# Side-chain swaps in a minibinder against a TIGR03067 domain

A strand-borne phenylalanine, flanked by hydrophobic side chains and polar loops, marked the site on the target, a TIGR03067 domain-containing protein from a Bacteroidota bacterium. All structures and binding outcomes here were predicted by computation, and none was measured.

Target sequence: MKLDGSWNAVDAQLGGQHIDEQYISEITLVVQNDNYESIFGGKIDKGTVKYFPYSIPMAVDMAATEGPNSGKIIKAIYKSSGGYLFVCYNITEGDRPKTFVSTPENQFYLVRYKRAQK

Starting binder sequence: MPSRRQRELAAELRRLARRARRRVPYPAGFYTAVYAEMIAGSLDSDEERFAEEAEASLERMRRLLAQQ

The two are predicted to dock like this:
């Protein structure tokens, strides 16, 4: 399973803190081929994706290719469930998440996405 | 009009967001600071319900900064 498509957040957690619905519309992910564009609070992050299709959970690396964060890698896991895409990112320099749970202790960024309607 | 508590929370959010951007490595420093700044903007607009969000955001930033 690949992430290709345009995705709008329907809810999200950052380090165990629920992101208020007022800001959810400012969270999007677009993936096409092996490229991504991620938006958070009006800031754009672009780069490449690398899939690990044999991993359980399914895994992806998002590597920034532009700007001051070029070469930084965000390690993530993802799944499709109930018509939603879930992505759990470790936004620290730590290991890939093993569960879709965001807490103050792990500082994971967990997003539930719905495919954007065109 | 924002209350004194709201004004103090917004100021502290912005103070810690500046520190997080400088001292907490990307991506955590960036995402945490951006969200804290958005909450501070809502407090400036007298959205009192964000006071609890502000306390949670301050605690998270303090935790991340302490790990540096």
């Amino acid at each position: 399973m690949k992430l290709d498509g345009s995705w709008n957040a329907v809810d999200a957690q950052l380090g165990g803190q629920h992101i208020d619905e007022q800001y959810i519309s400012e969270i999007t992910l677009v993936v096409q081929n092996d490229n991504y564009e991620s938006i958070f609070g009006g800031k754009i992050d672009k780069g490449t994706v690398k899939y690990f299709p044999y991993s359980i959970p399914m895994a992806v690396d998002m590597a920034a290719t532009e700007g001051p964060n070029s070469g930084k890698i965000i390690k993530a896991i993802y799944k499709s469930s109930g018509g939603y895409l879930f992505v759990c990112y470790n936004i620290t320099e730590g290991d890939r998440p093993k569960t879709f749970v965001s807490t103050p202790e792990n500082q994971f960024y967990l997003v539930r996405y719905k495919r954007a309607q065109k | 009009m924002p209350s004194r508590r709201q004004r103090e929370l917004a100021a502290e959010l912005r103070r810690l967001a500046r520190r997080a951007r400088r001292r907490v490595p990307y991506p955590a420093g960036f995402y945490t600071a951006v969200y804290a700044e958005m909450i501070a903007g809502s407090l400036d607009s007298d959205e009192e319900r964000f006071a609890e969000e502000a306390e949670a955001s301050l605690e998270r930033m303090r935790r991340l900064l302490a790990q540096q």

The 68-residue binder laid Tyr31, Val34 and Tyr35 of its second helix against target Phe40, while its third helix ran along target Gln17, Asp20 and Gln22. Each mutant was made from, and compared with, the best design so far.

## 1. R49Q and L64Y

With R49Q and L64Y applied, predicted binding was reduced. In the third helix, binder Arg49 had formed a salt bridge with target Asp20 and a hydrogen bond with Gln22, while binder Leu64 had touched target Gln107. The mutant could not be placed reliably, and the swaps' effects could not be separated.

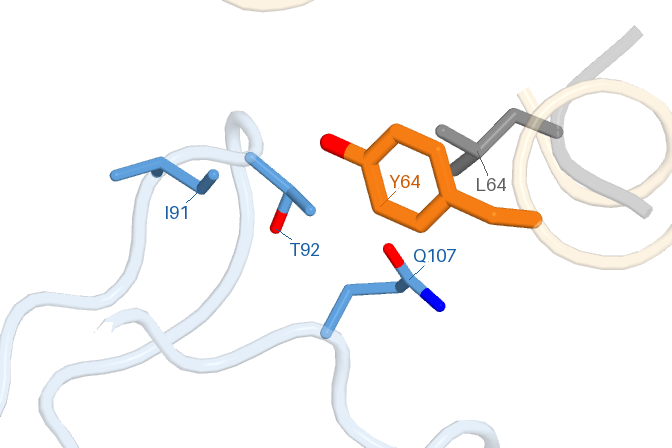
L64Y overlaid on the earlier pose near target Ile91, Thr92 and Gln107, with the old side chain gray, the new one orange and target residues blue. Only one of the repeated predictions is pictured each time, with dashes for its possible hydrogen bonds; the description keeps to bonds found in a majority of the models.

## 2. P27I

P27I was a predicted gain for binding. Early in the second helix, binder Pro27 had rested on target Ile74 and Ile91. Isoleucine also reached Asn69 and Lys72 and formed a backbone hydrogen bond with Ile91, which proline, lacking an amide hydrogen, cannot donate. Binder Tyr26 meanwhile shifted toward target Thr92 and Glu93. The swap was kept.

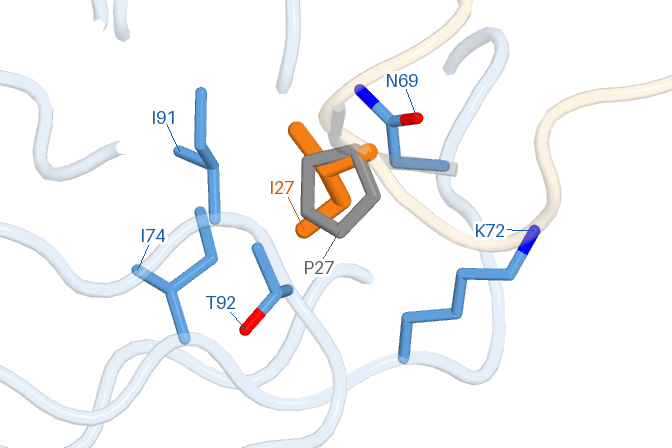
P27I among target Asn69, Lys72, Ile74 and Ile91.

## 3. R49N

When R49N was made, binding was expected to be far poorer. No dependable pose emerged. Short, neutral asparagine probably could not replace binder Arg49's reach and charge opposite target Asp20.

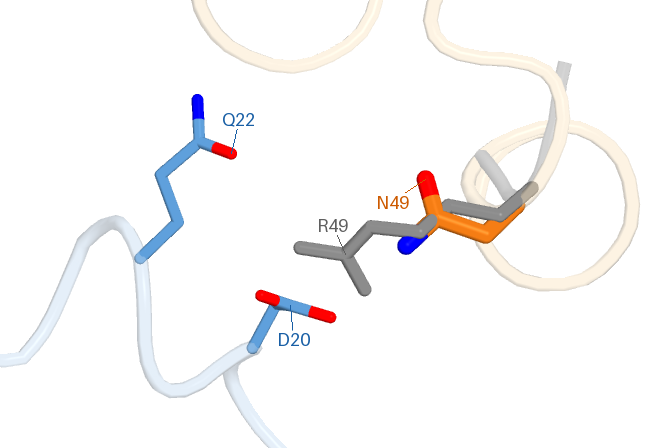
R49N overlaid on the earlier pose near target Asp20 and Gln22.

## 4. A20V, F50L and A56Q

With A20V, F50L and A56Q applied, modelled binding was enhanced. Binder position 20, in the first helix, made no lasting target contact before or after. In the third helix, Leu50 retained phenylalanine's packing on target Asp20 and Tyr23 but not Gln22, and Gln56 lay against target Gln17, which alanine had only grazed. Binder Tyr31 gained a hydrogen bond to target Asp45. All three swaps were carried forward, their individual contributions unknown.

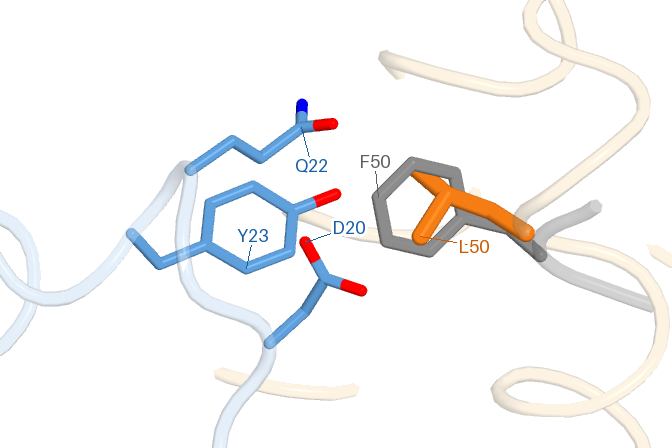
F50L beside target Asp20, Gln22 and Tyr23.

## 5. A28Y, M38W and R63W

Together, A28Y, M38W and R63W were a large predicted loss for binding. Binder Ala28 had sat backbone to backbone with target Ile91, Met38 against target Tyr23 and Gly41, and Arg63 against target Pro104. The mutant's placement was uncertain, and any of the bulky rings might have crowded the interface.

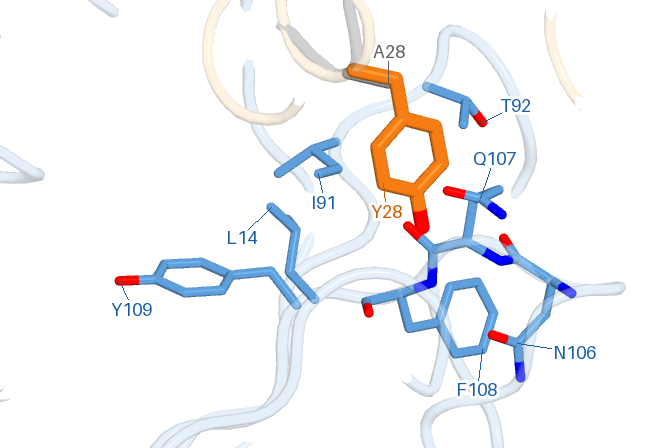
A28Y overlaid on the earlier pose near target Leu14, Ile91, Thr92 and Tyr109.

## 6. I27P

When I27P was made, binding was expected to be poorer. Binder Pro27 still touched target Ile74 and Ile91 but gave up Asn69 and the backbone hydrogen bond, consistent with mutant 2. Isoleucine stayed.

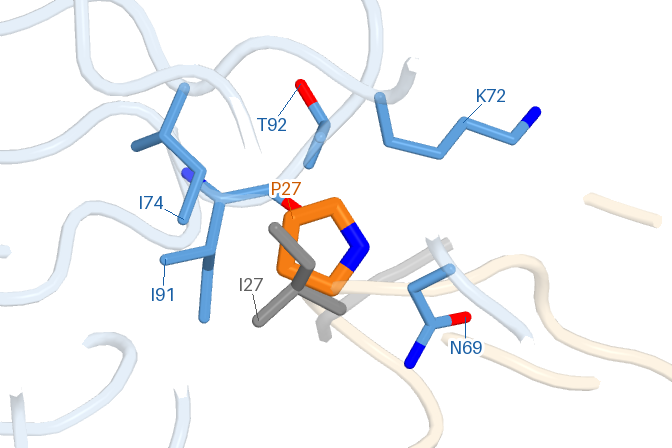
I27P among target Asn69, Lys72, Ile74 and Ile91.

## 7. E53M

With E53M applied, computed binding was reduced. Binder Glu53, in the third helix, had hydrogen-bonded to target Gln17 through its side chain and backbone, whereas methionine only leaned on target Asp20. Losing that polar bonding apparently outweighed removing a like charge near Asp20.

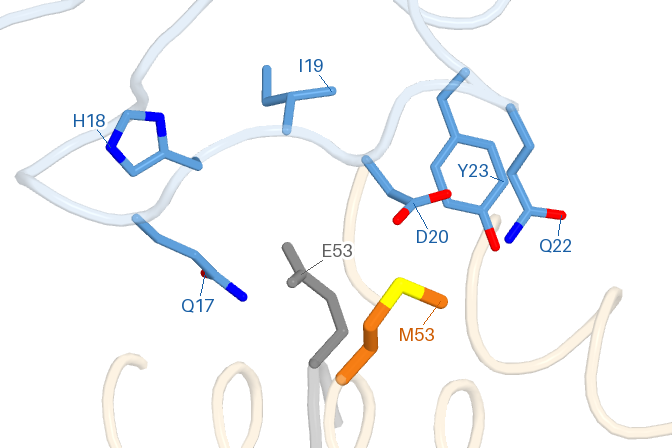
E53M near target Gln17 and Asp20.

## 8. Y31W

Y31W was a large predicted loss for binding. Binder Tyr31 had nestled among target Leu14, Phe40 and Tyr109 and hydrogen-bonded to Asp45. Tryptophan yielded no trustworthy pose, suggesting that its larger ring did not fit this hydrophobic patch.

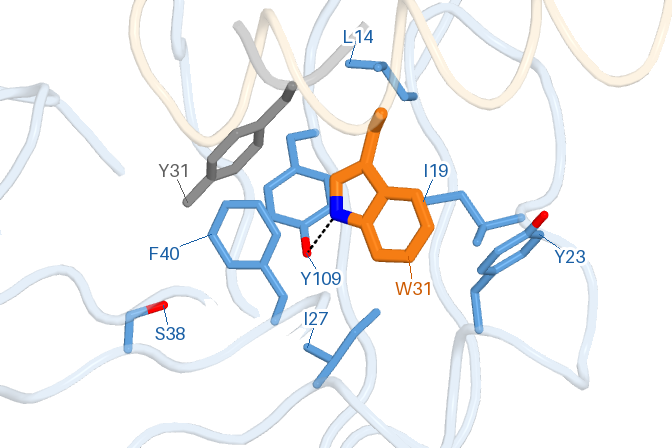
Y31W near target Leu14, Phe40 and Tyr109.

## 9. E47G, R49M and R60L

When E47G, R49M and R60L were made, binding was expected to be much poorer. Binder Gly47, in a loop, and Met49 lost their predecessors' polar links to target Gln22 and, for position 49, Asp20. Binder Leu60 touched only target Gly15, where arginine had also hydrogen-bonded to Gln17, Gln107 and the Leu14 backbone. The combined loss of polar contacts was a plausible cause.

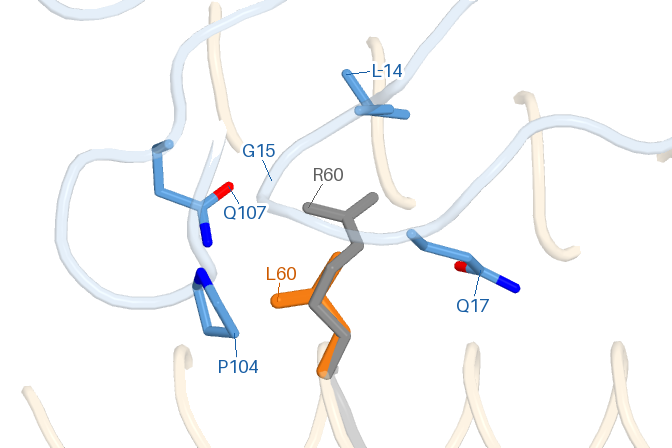
R60L near target Leu14, Gly15, Gln17 and Gln107.

## 10. S42Y

With S42Y applied, predicted binding was sharply reduced. Late in the second helix, binder Ser42 had hydrogen-bonded to target Gln22 and Tyr23. Tyrosine merely rested on Gln22, probably because its hydroxyl sat too far from the backbone to take over.

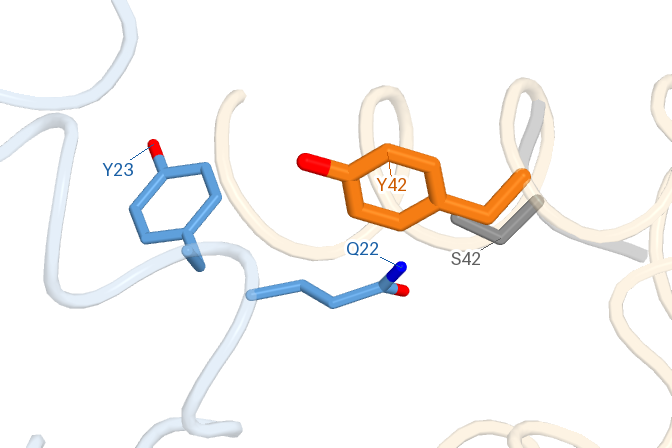
S42Y beside target Gln22 and Tyr23.

## 11. L50Y and S57H

L50Y with S57H was a large modelled loss for binding. Binder Tyr50 added hydrogen bonds to target Asp20 and Gln22, and His57, also in the third helix, added one to target Gln17. However, binder Ser42 lost its bond to Gln22 and Tyr35 its packing on Gln17, so the new contacts may have displaced better ones.

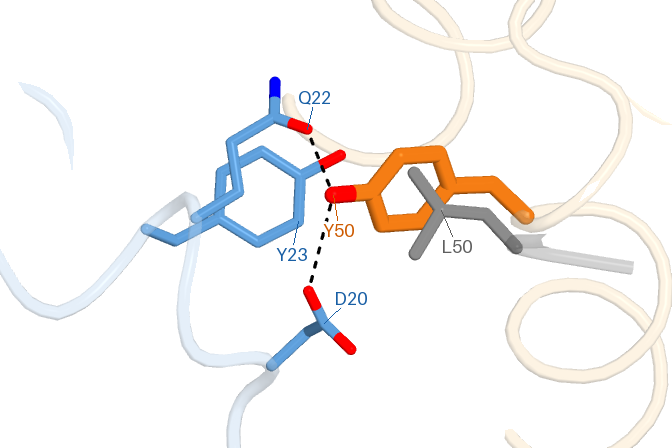
L50Y beside target Asp20, Gln22 and Tyr23.

## 12. Y26A and I27P

When Y26A and I27P were made, binding was expected to be far better. Binder loop residue Tyr26 had lain on target Lys72, Thr92 and Glu93 and hydrogen-bonded to the Ile73 backbone; alanine only brushed the surface. Binder Pro27 lost the backbone hydrogen bond but packed on target Asn69, Lys72, Ile74 and Ile91. Binder Tyr31 traded its bond to target Asp45 for contact with Ile91, and Met38 reached target Phe40.

Because I27P alone had lowered predicted binding in mutant 6, Y26A made the difference alongside proline, perhaps by letting the helix settle closer. Both swaps were kept.

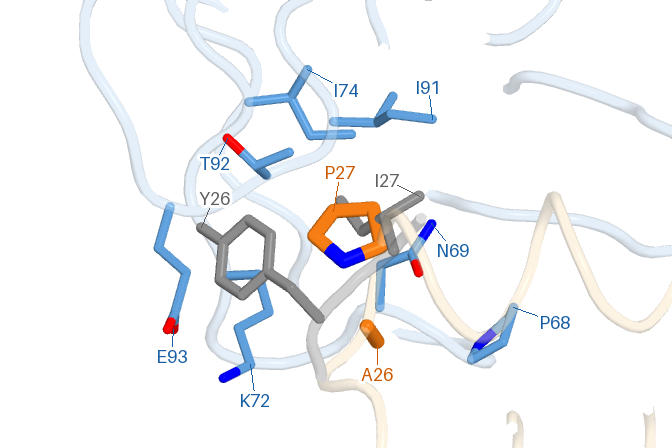
Y26A and I27P near target Asn69, Lys72, Ile74 and Ile91.

## 13. L50H

With L50H applied, computed binding was reduced. Binder His50 kept leucine's contact with target Asp20, added packing on Tyr23 and hydrogen-bonded to Gln22. These gains did not explain the decline.

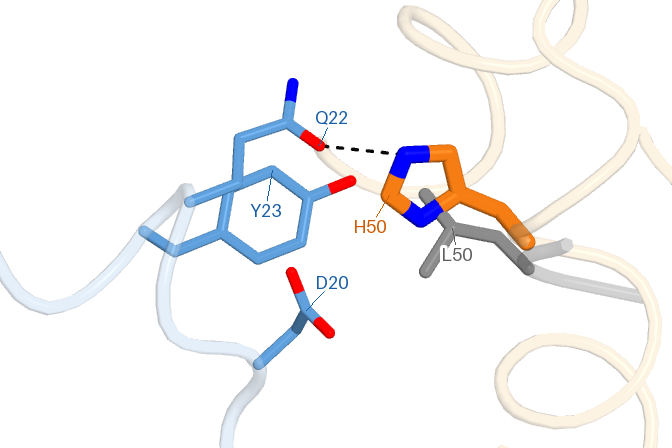
L50H beside target Asp20, Gln22 and Tyr23.

## 14. P27R and R49L

P27R with R49L was a large predicted loss for binding. Binder Arg27 formed salt bridges with target Asp45 and Glu93, while Leu49 lost the bridge to target Asp20. Mutant 3 made position 49 the likelier cause, although neither swap was tested alone.

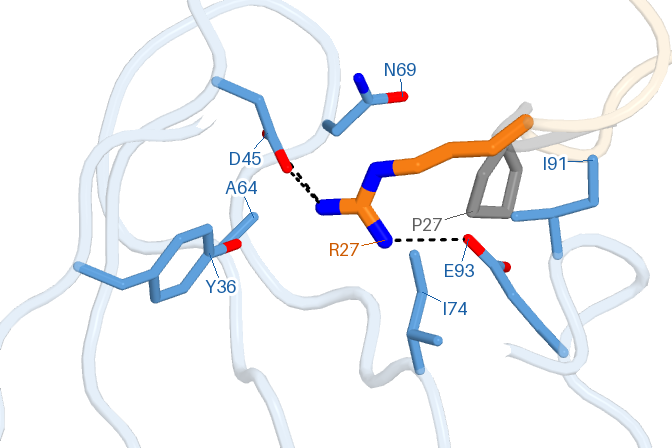
P27R near target Asp45, Ile74, Ile91 and Glu93.

## 15. R60Y

When R60Y was made, binding was expected to be comparable. Binder Tyr60 exchanged arginine's hydrogen bonds to target Leu14 and Gln107 for packing on Gln17 and Pro104, while still touching Gly15. A new salt bridge between binder Arg63 and target Glu105 may have helped compensate. Arginine was retained.

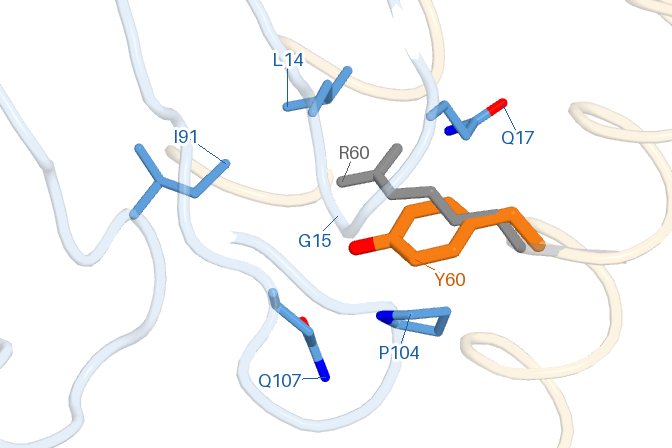
R60Y near target Gly15, Gln17, Pro104 and Gln107.

## 16. S57R and R63N

With S57R and R63N applied, modelled binding was greatly reduced. Binder Arg57 hydrogen-bonded to target Gln17, which serine had scarcely reached, while Asn63 lost arginine's contact with target Pro104. Binder Gln56 also left Gln17. As in mutant 11, crowding around Gln17 was possible, but position 57 was not varied alone.

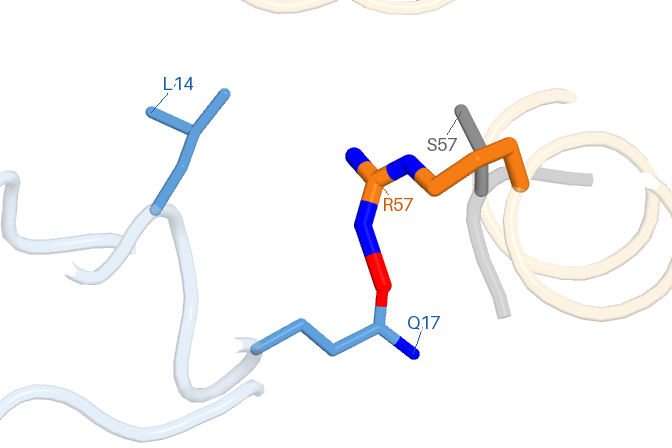
S57R near target Leu14 and Gln17.

## 17. Y31D and S42P

Y31D with S42P was a large predicted loss for binding, and left the pose unresolved. Aspartate replaced the binder ring that had packed on target Leu14, Phe40, Ile91 and Tyr109 with a charge. Proline removed the hydroxyl facing target Gln22 and Tyr23 and could have distorted the helix. Either might have sufficed.

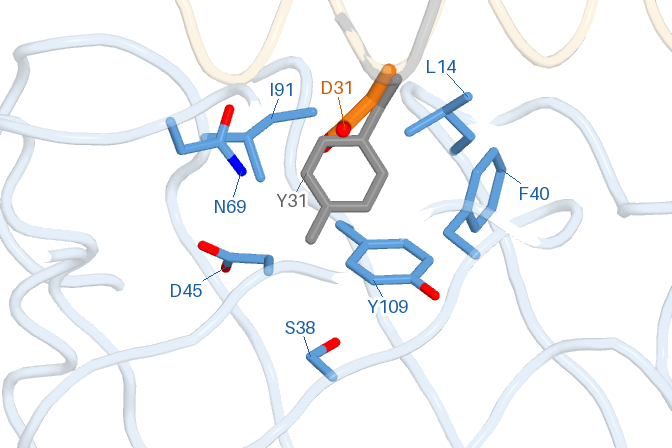
Y31D overlaid on the earlier pose near target Leu14, Phe40, Ile91 and Tyr109.

## What the predictions favored

Mutant 12 was the best overall, with a confidently modelled interface and far better predicted binding than the start. It carried A20V, Y26A, F50L and A56Q, with Pro27 restored.

Final binder sequence: MPSRRQRELAAELRRLARRVRRRVPAPAGFYTAVYAEMIAGSLDSDEERLAEEAEQSLERMRRLLAQQ

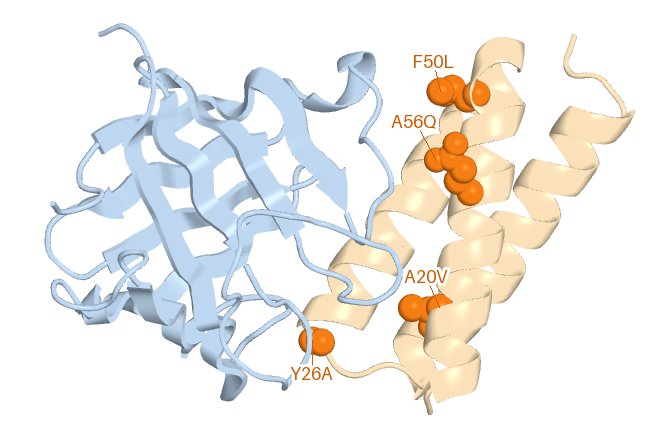
The final complex, with the target pale blue, the binder pale orange and side chains differing from the start as orange spheres.

The predictions favored a closely fitted hydrophobic center: binder Tyr31, rather than tryptophan, on target Leu14, Phe40, Ile91 and Tyr109, supported by Val34, Tyr35 and Met38. Near target Ile74 and Ile91, they favored a small residue at binder position 26 paired with Pro27; with Tyr26 present, isoleucine was preferred to proline.

At the polar edge, they favored positively charged binder Arg49 opposite target Asp20, small Ser42 bonding to target Gln22 and Tyr23, and Glu53 facing target Gln17. Binder position 50 preferred leucine to histidine, while position 60 accepted arginine or tyrosine.

They argued against neutral residues at binder position 49, added bulk at 31 or 42 and, less certainly, larger side chains at 57. Extra hydrogen bonds or salt bridges did not in themselves improve predicted binding.